# Nanobody variants against a DUF721 domain-containing protein

Target, a DUF721 domain-containing protein from unclassified Acidobacteriota: MVPIQHFAGSVLAELVRRQPASKERTSFAWSLAVGPALARVTTVELDQGVLAVRAKDRRWIPEIERARDVVLQKMQQLLGRDEVKKIKTRH

Starting nanobody, numbered sequentially along the chain: EVQLVESGGGLVQPGGSLTLSCAASGFSIQSYDMAWYRQAPGKKRELVAYITAVGATIYMKSVKGRFTISRDNAKNSVYLQMNSLRAEDTAVYYCAAIDQIRNIEYWGQGTLVTVSS

Modelled complex:
Amino acid sequence: MVPIQHFAGSVLAELVRRQPASKERTSFAWSLAVGPALARVTTVELDQGVLAVRAKDRRWIPEIERARDVVLQKMQQLLGRDEVKKIKTRH
Amino acid sequence: EVQLVESGGGLVQPGGSLTLSCAASGFSIQSYDMAWYRQAPGKKRELVAYITAVGATIYMKSVKGRFTISRDNAKNSVYLQMNSLRAEDTAVYYCAAIDQIRNIEYWGQGTLVTVSS
């Protein structure tokens, strides 16, 4: 959790949750959750609680899976606990 | 030394446009999220627009559709195009660079935008 004096943490999460559900909102939250290195090599779609993550190259899949639980928690914090239930990875 | 320097602020009539620029030095913005915040007199600083390192954007409700944040990593700069300006947009605008992984924030000194009614 980012400290409250880091304005991006608290204000940004609130702004994200207030956006209508959309591919843009999901992609934005993903970029925040995984950082730029993984965000550059992945795309995401959210459907009925399942976050589908597609990697540009299969070699990134182990890194995504290693971080899966942490990233899921961050996505839930950004989008809402009921909005993201699990992460599914593929090439 | 790390610096963010905002420019492009000024006096503009309602309905007018301004482009704010923020030039970074001492570090590369390539791996940073970039954002514009603003603070009006007597009010708390608020997030206006945010762009991630990979170009995903989000805007506060009152500016969506009027403001556009963009970045140019080659010029190490971030911009805020402000259209259809209103009196309530009057504020000091601050550029920020954020590394969410390392919990690093850099802030500029601000540039004043005044929208006269």
């Amino acid at each position: 959790m980012v400290p409250i004096q880091h304005f991006a943490g608290s204000v940004l999460a609130e702004l994200v949750r207030r956006q209508p559900a959309s591919k843009e909102r999901t992609s934005f939250a993903w970029s925040l959750a995984v950082g730029p290195a993984l965000a550059r090599v992945t795309t995401v779609e959210l459907d009925q609680g399942v976050l589908a993550v597609r990697a540009k190259d299969r070699r990134w899949i182990p890194e995504i899976e290693r971080a899966r639980d942490v990233v899921l928690q961050k996505m839930q914090q950004l989008l809402g606990r009921d909005e993201v239930k699990k992460i599914k990875t593929r090439h | 030394e790390v610096q963010l320097v905002e420019s492009g602020g000024g006096l503009v009539q309602p309905g007018g446009s301004l482009t704010l620029s923020c030039a970074a030095s001492g570090f590369s913005i390539q791996s940073y999220d970039m954002a514009w915040y603003r603070q009006a007199p007597g009010k708390k600083r608020e997030l206006v627009a945010y762009i991630t390192a990979v170009g995903a954007t989000i805007y506060m409700k009152s500016v969506k559709g009027r403001f556009t944040i963009s970045r140019d990593n080659a010029k190490n700069s971030v911009y805020l195009q402000m259209n259809s300006l209103r009196a309530e947009d009057t504020a000091v605008y601050y550029c920020a660079a954020i590394d969410q992984i390392r919990n690093i924030e850099y802030w500029g000194q601000g540039t004043l935008v005044t929208v006269s009614s």

All structures and binding outcomes described here were computed from predicted interfaces, and none was measured.

## CDR1, CDR2 and the surface around target R40

When Y50V+V54K+Y59I was introduced, the prediction was looser binding. In the starting binder, Y50 lay against target L12, F28 and L32, V54 met target P36, A39 and R40, and the Y59 backbone hydrogen-bonded to target Q19. The variant could not be placed reliably. A lost aromatic ring or a positive charge near target R40 may have hurt, and the starting design remained the running best.

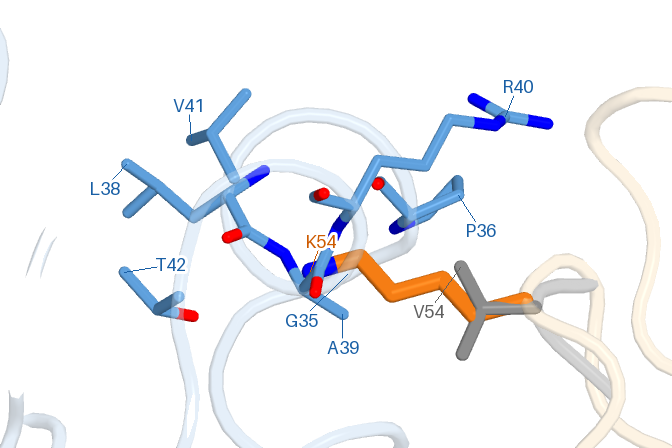
V54K is overlaid on the earlier pose near target P36, A39 and R40, with the old side chain gray, the new one orange and target residues blue. Throughout, dashed lines are the polar contacts of just the one model drawn; some don't hold up in repeat predictions, and the text doesn't count them.

In the model, S31D rendered the binder stickier toward the target. The CDR1 serine had only grazed target P36, whereas aspartate formed a salt bridge with target R40. That charge pairing apparently outweighed the loss of two contacts with target A8, a hydrogen bond from binder Y37 and packing by binder I98. This variant became the running best.

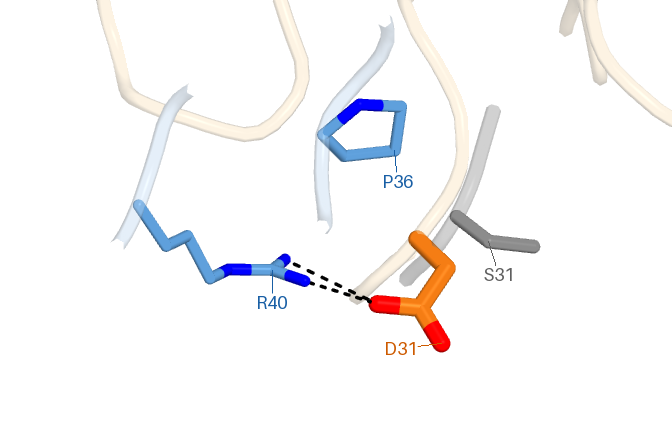
S31D is shown with target P36 and R40.

The A53W+N103L+E105Y variant was predicted to bind far worse and was set aside. Binder A53 had rested on target P36, while binder N103 and E105 had no stable contacts in the running best. No dependable pose emerged. Tryptophan may have been too large for the space beside the proline, although the CDR3 replacements could also have contributed.

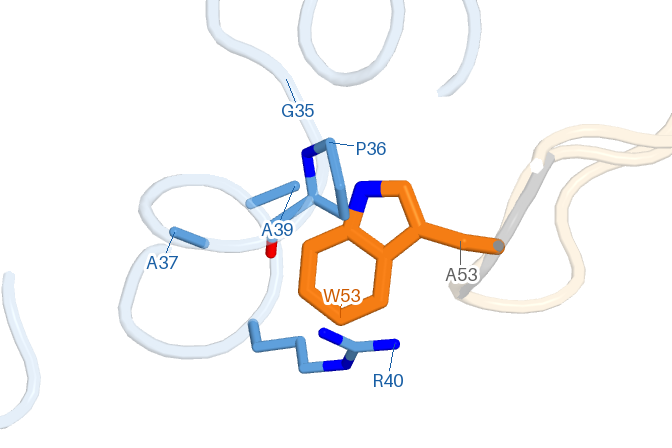
A53W is overlaid on the earlier pose near target G35, P36 and R40.

With A53V+I58T+E105D, computed binding was far looser, and the binder's position became uncertain. Binder I58 had covered target L15, V16, Q19 and F28, a largely nonpolar patch that may suit a hydroxyl group poorly. Valine at binder position 53 might also have crowded target P36. The three effects could not be separated, and none of the replacements was kept.

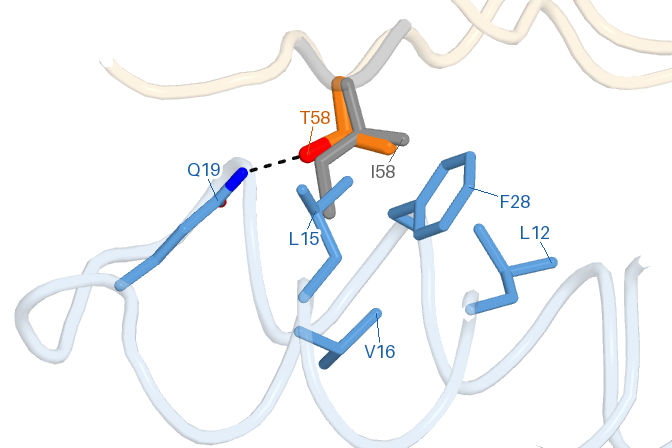
I58T is shown with target L15, V16, Q19 and F28.

Q30K left the modelled binder no more or less sticky. Both glutamine and lysine hydrogen-bonded to target R40 through the binder's backbone, which probably explains why exchanging the side chain mattered little. The running best retained Q30.

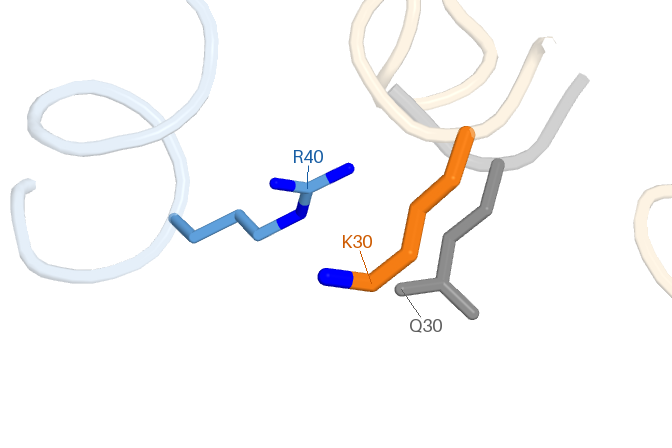
Q30K is shown beside target R40.

## CDR2, CDR3 and the target helices

The A56L+Q100L variant was expected to bind better, and it became the running best. In CDR2, leucine kept the alanine's contact with target F28 and also reached target S27. In CDR3, leucine settled against target L32, which glutamine had only brushed. Both replacements plausibly buried more nonpolar surface along the same helix, but neither was tested alone.

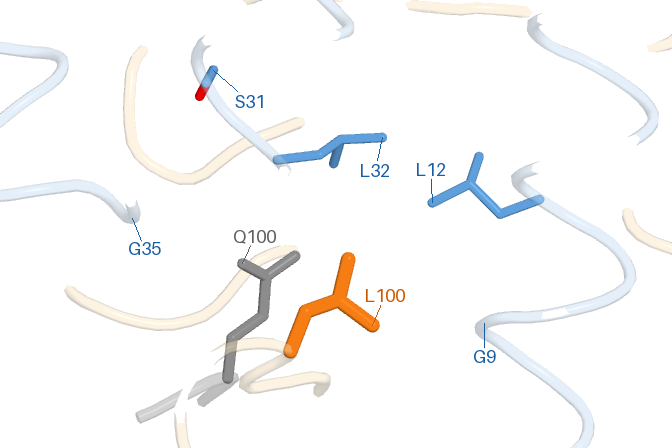
Q100L is shown with target L12, S31 and L32.

Introducing I58L+I101Q+I104L gave tighter predicted binding, and all three replacements were carried forward. Binder L58 met the same target residues as isoleucine had, and L104 gained only a glancing contact with target H6. Binder Q101 preserved the packing against target G35 and added hydrogen bonds to target K74 and the backbone of target L32 and A33. An amide can both donate and accept hydrogen bonds, which suits such a site, although this variant did not isolate its contribution.

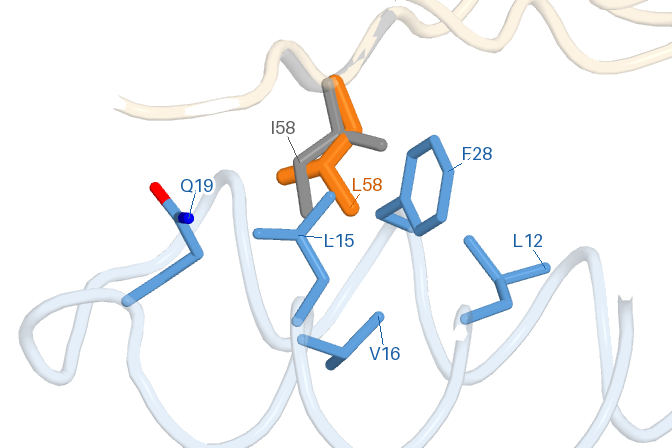
I58L is shown with target L15, V16, Q19 and F28.

In the prediction, Q30W+Y59Q+E105Q made the binder far less sticky, and it was not adopted. Previously, the binder's Q30 backbone had bonded to target R40, Y59 had skimmed target L15 and Q19, and E105 had leaned on target I4. The variant had no trustworthy pose, and these modest contacts did not explain so large a decline.

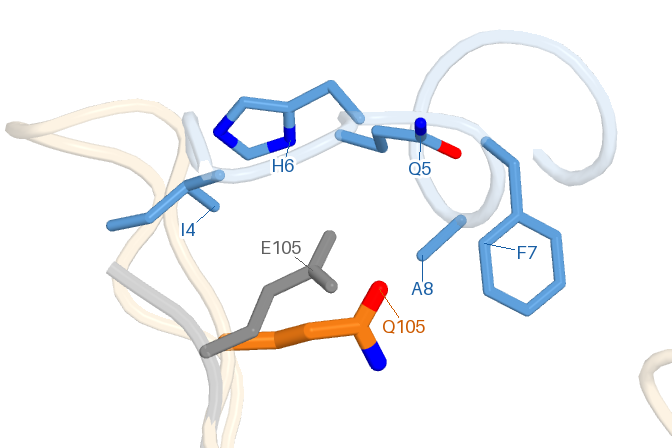
E105Q is overlaid on the earlier pose beside target I4 through A8.

The Y50M+Q101D variant bound far worse in the model and was dropped. Methionine still met target L12, F28 and L32, as tyrosine had. Aspartate formed a salt bridge with target K74 but gave up glutamine's contacts with target L32, A33 and G35. New contacts from binder D31, D33 and T52, to target P36, L32 and S31 respectively, did not compensate. The cause may have been the lost hydrogen bonds, the lost aromatic ring or both.

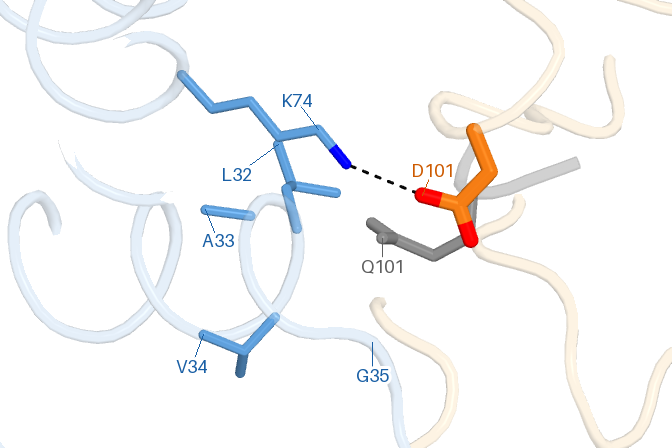
Q101D is shown with target L32, A33, G35 and K74.

When L58A was introduced, predicted binding held steady. Alanine still touched target L15 and F28 but no longer reached V16 or Q19. The backbone of binder Y59 gained a hydrogen bond to target Q19, while binder Q101 lost its bond to target A33. Full coverage of this patch therefore seemed dispensable, though the running best kept L58.

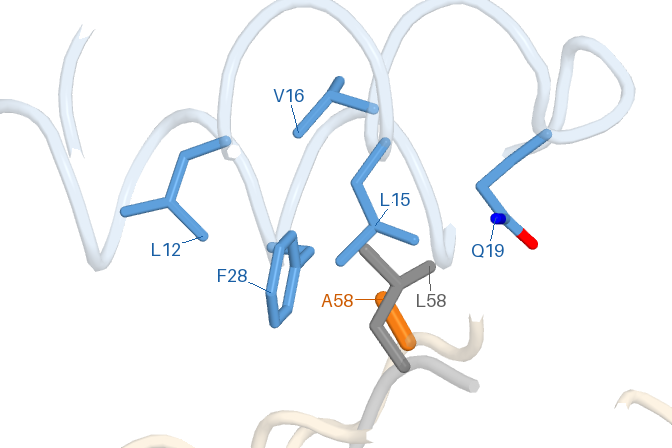
L58A is shown with target L15, V16, Q19 and F28.

## The CDR loops along target S27 to R40

D31M rendered the modelled binder far less sticky. Methionine lay against target P36 and A37, but the salt bridge to target R40 was gone. Added nonpolar contact was apparently a poor substitute for the charge pair, and binder D31 stayed.

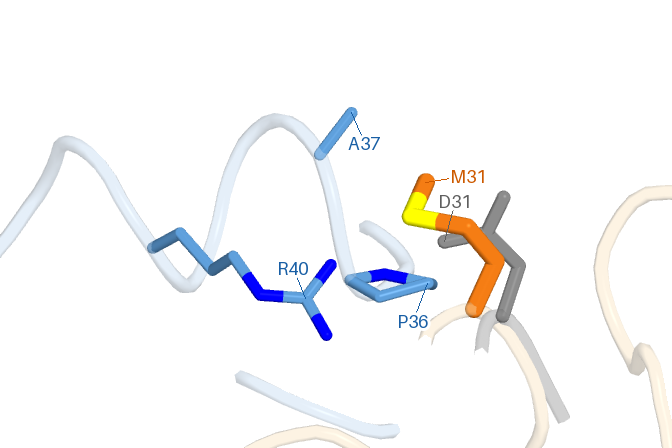
D31M is shown with target P36, A37 and R40.

The T52E+L104I variant was predicted to bind about equally and was not carried forward. Threonine had packed against target F28 and S31, whereas glutamate packed against F28 and L32 and hydrogen-bonded to S31. Binder residue 104 lost its faint contact with target H6. Elsewhere, binder V54 shifted from target A39 and R40 to P36, and binder Q101 lost its bond to target K74. The gains and losses may have cancelled.

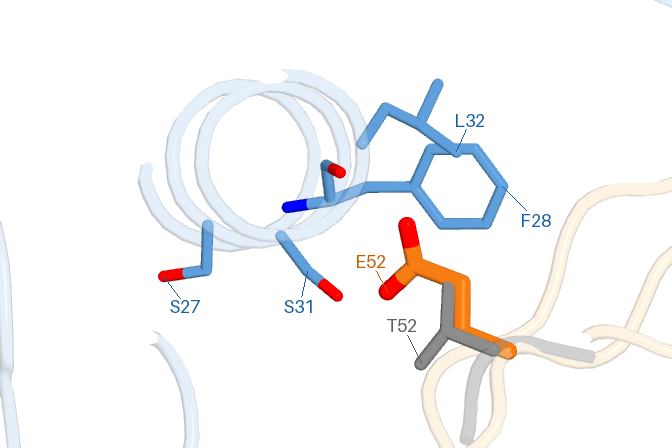
T52E is shown with target F28, S31 and L32.

With T52S, the computed result was far looser binding, so threonine was retained. Serine keeps the hydroxyl but lacks the methyl group, and it lost contact with target F28 and scarcely reached target S31. Since the glutamate variant had been tolerated, this position probably needed enough side-chain carbon to meet target F28, rather than threonine specifically.

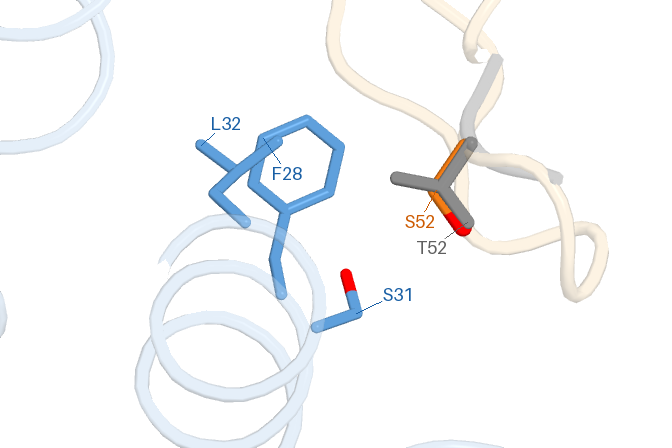
T52S is shown with target F28, S31 and L32.

D31L+L58W+Q101L made the binder far less sticky in the model and left the running best unchanged. No reliable complex was obtained. Leucine side chains could reproduce neither the salt bridge from binder D31 to target R40 nor the hydrogen bonds from binder Q101 to target L32, A33 and K74. Tryptophan may also have crowded the patch around target L15, but the share of each replacement was unresolved.

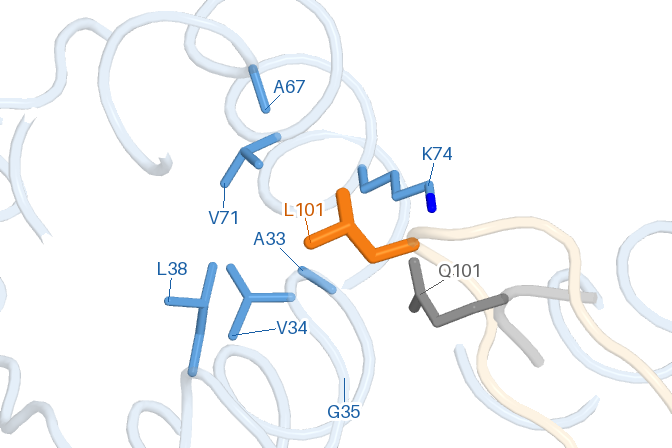
Q101L is shown with target A33, G35, V71 and K74.

The L56Y variant was expected to bind about as well as the running best. Tyrosine preserved leucine's contacts with target S27 and F28 and extended to target S31, which also gained a hydrogen bond from binder T52. The site seemed to have room for a ring without rewarding it, and L56 remained.

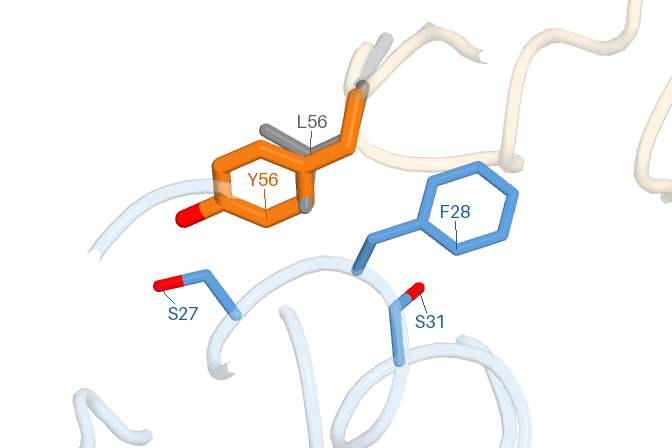
L56Y is shown with target S27, F28 and S31.

## Polar side chains of CDR1 and CDR3

Introducing Q101E loosened predicted binding, and glutamine was kept. Glutamate made no persistent contact, whereas glutamine had engaged target L32, A33, G35 and K74. The two are similar in size, but a carboxylate cannot donate hydrogen bonds to backbone carbonyls. That ability appeared to matter more than a negative charge near target K74.

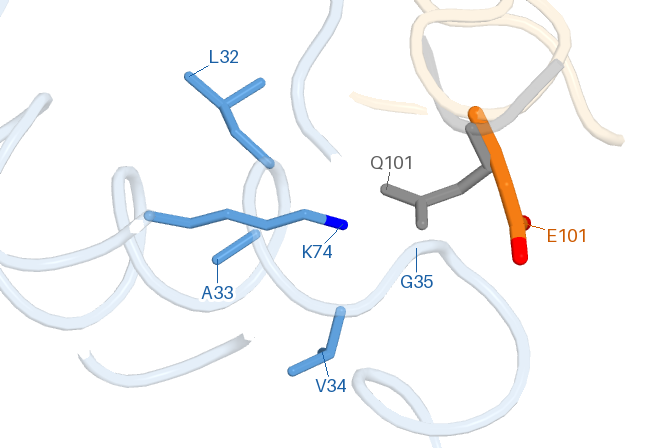
Q101E is shown with target L32, A33, G35 and K74.

In the model, D31I left the binder far less sticky, and it was discarded. Isoleucine made only marginal contact with target P36 and offered no charge to pair with target R40. Together with the serine and methionine results, this pointed to the salt bridge as the main contribution of binder position 31.

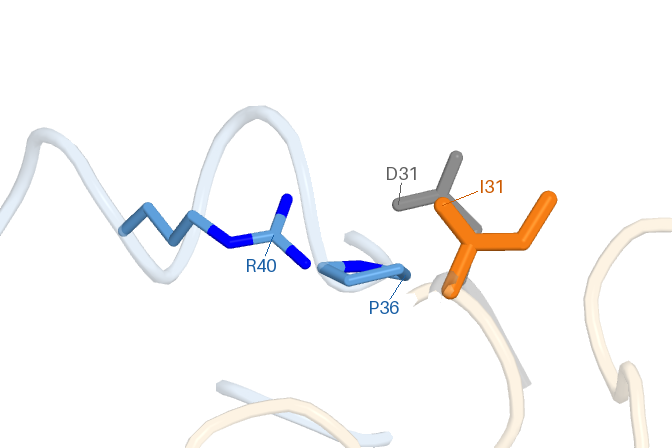
D31I is shown with target P36 and R40.

The D99E+L104D+E105D variant was computed to bind worse and was not retained. Binder residue 99, previously without a stable contact, just reached target P36. Binder residues 104 and 105 lost their respective contacts with target H6 and I4, and binder Q101 no longer rested on target G35. The short, charged aspartates may have held CDR3 less well against the target's N-terminal segment, although no single replacement could be blamed.

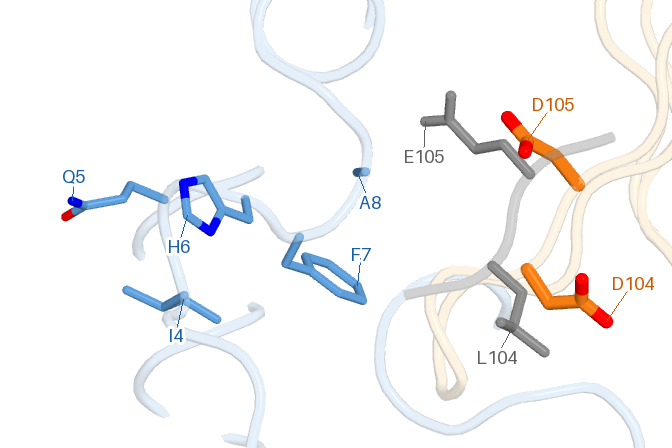
L104D+E105D is shown beside target I4 through A8.

When D31T+Q101E was introduced, predicted binding was far looser, and the running best stood. The variant could not be positioned with confidence. It lacked both the aspartate that had paired with target R40 and the amide that had bonded to target L32, A33 and K74. The decline was consistent with the earlier single replacements at these binder positions.

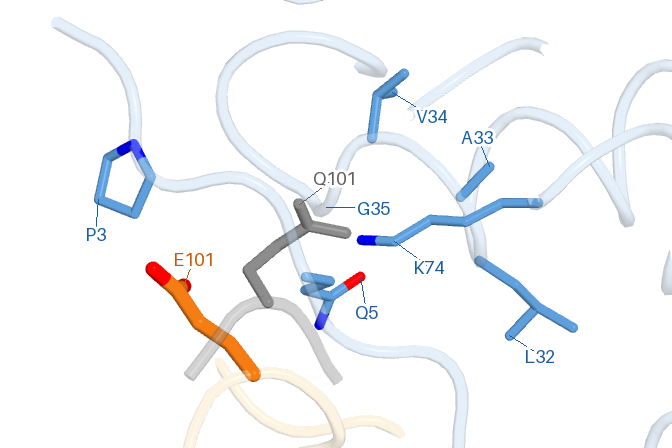
Q101E is shown with target residues including L32, A33, G35 and K74.

## The whole interface

The best design overall carried S31D+A56L+I58L+Q100L+I101Q+I104L. It was predicted to bind far better than the starting design, and its interface was modelled with confidence.

Final nanobody: EVQLVESGGGLVQPGGSLTLSCAASGFSIQDYDMAWYRQAPGKKRELVAYITAVGLTLYMKSVKGRFTISRDNAKNSVYLQMNSLRAEDTAVYYCAAIDLQRNLEYWGQGTLVTVSS

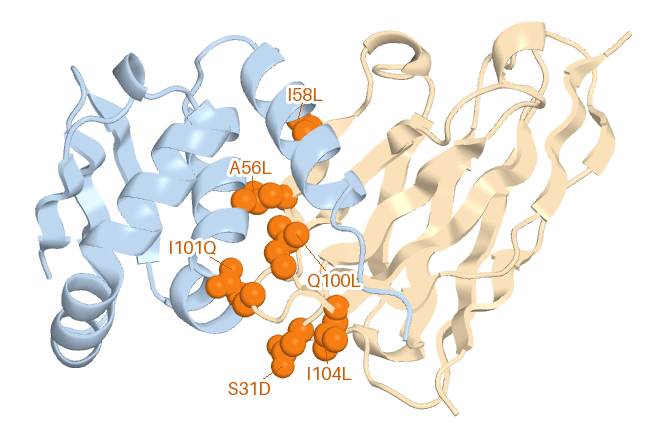
The final complex is shown with the target pale blue, the binder pale orange and the side chains that differ from the start as orange spheres.

The predictions favored a binder with two polar anchors beside a broad nonpolar contact. The clearest was aspartate at binder position 31, paired with target R40. The other was glutamine at binder position 101, whose neutral amide reached the target backbone at L32 and A33 as well as target K74.

The nonpolar contact centered on target L12, L15, F28 and L32, covered by binder L47, Y50, T52, L56, L58 and L100. Binder position 52 appeared to need a side chain large enough to reach target F28, and leucines at 56 and 100 were favored as a pair. Position 56 also accepted tyrosine, and 58 accepted alanine. Binder framework residues Y37, R45 and W107 lay against target F7 but were never varied.

The predictions most clearly disfavored uncharged residues at binder position 31, serine at 52 and an acid at 101. Larger side chains at 53, loss of the ring at 50 and replacement of E105 also accompanied weaker predicted binding, but only in combination with other replacements, so the case for avoiding them was less certain.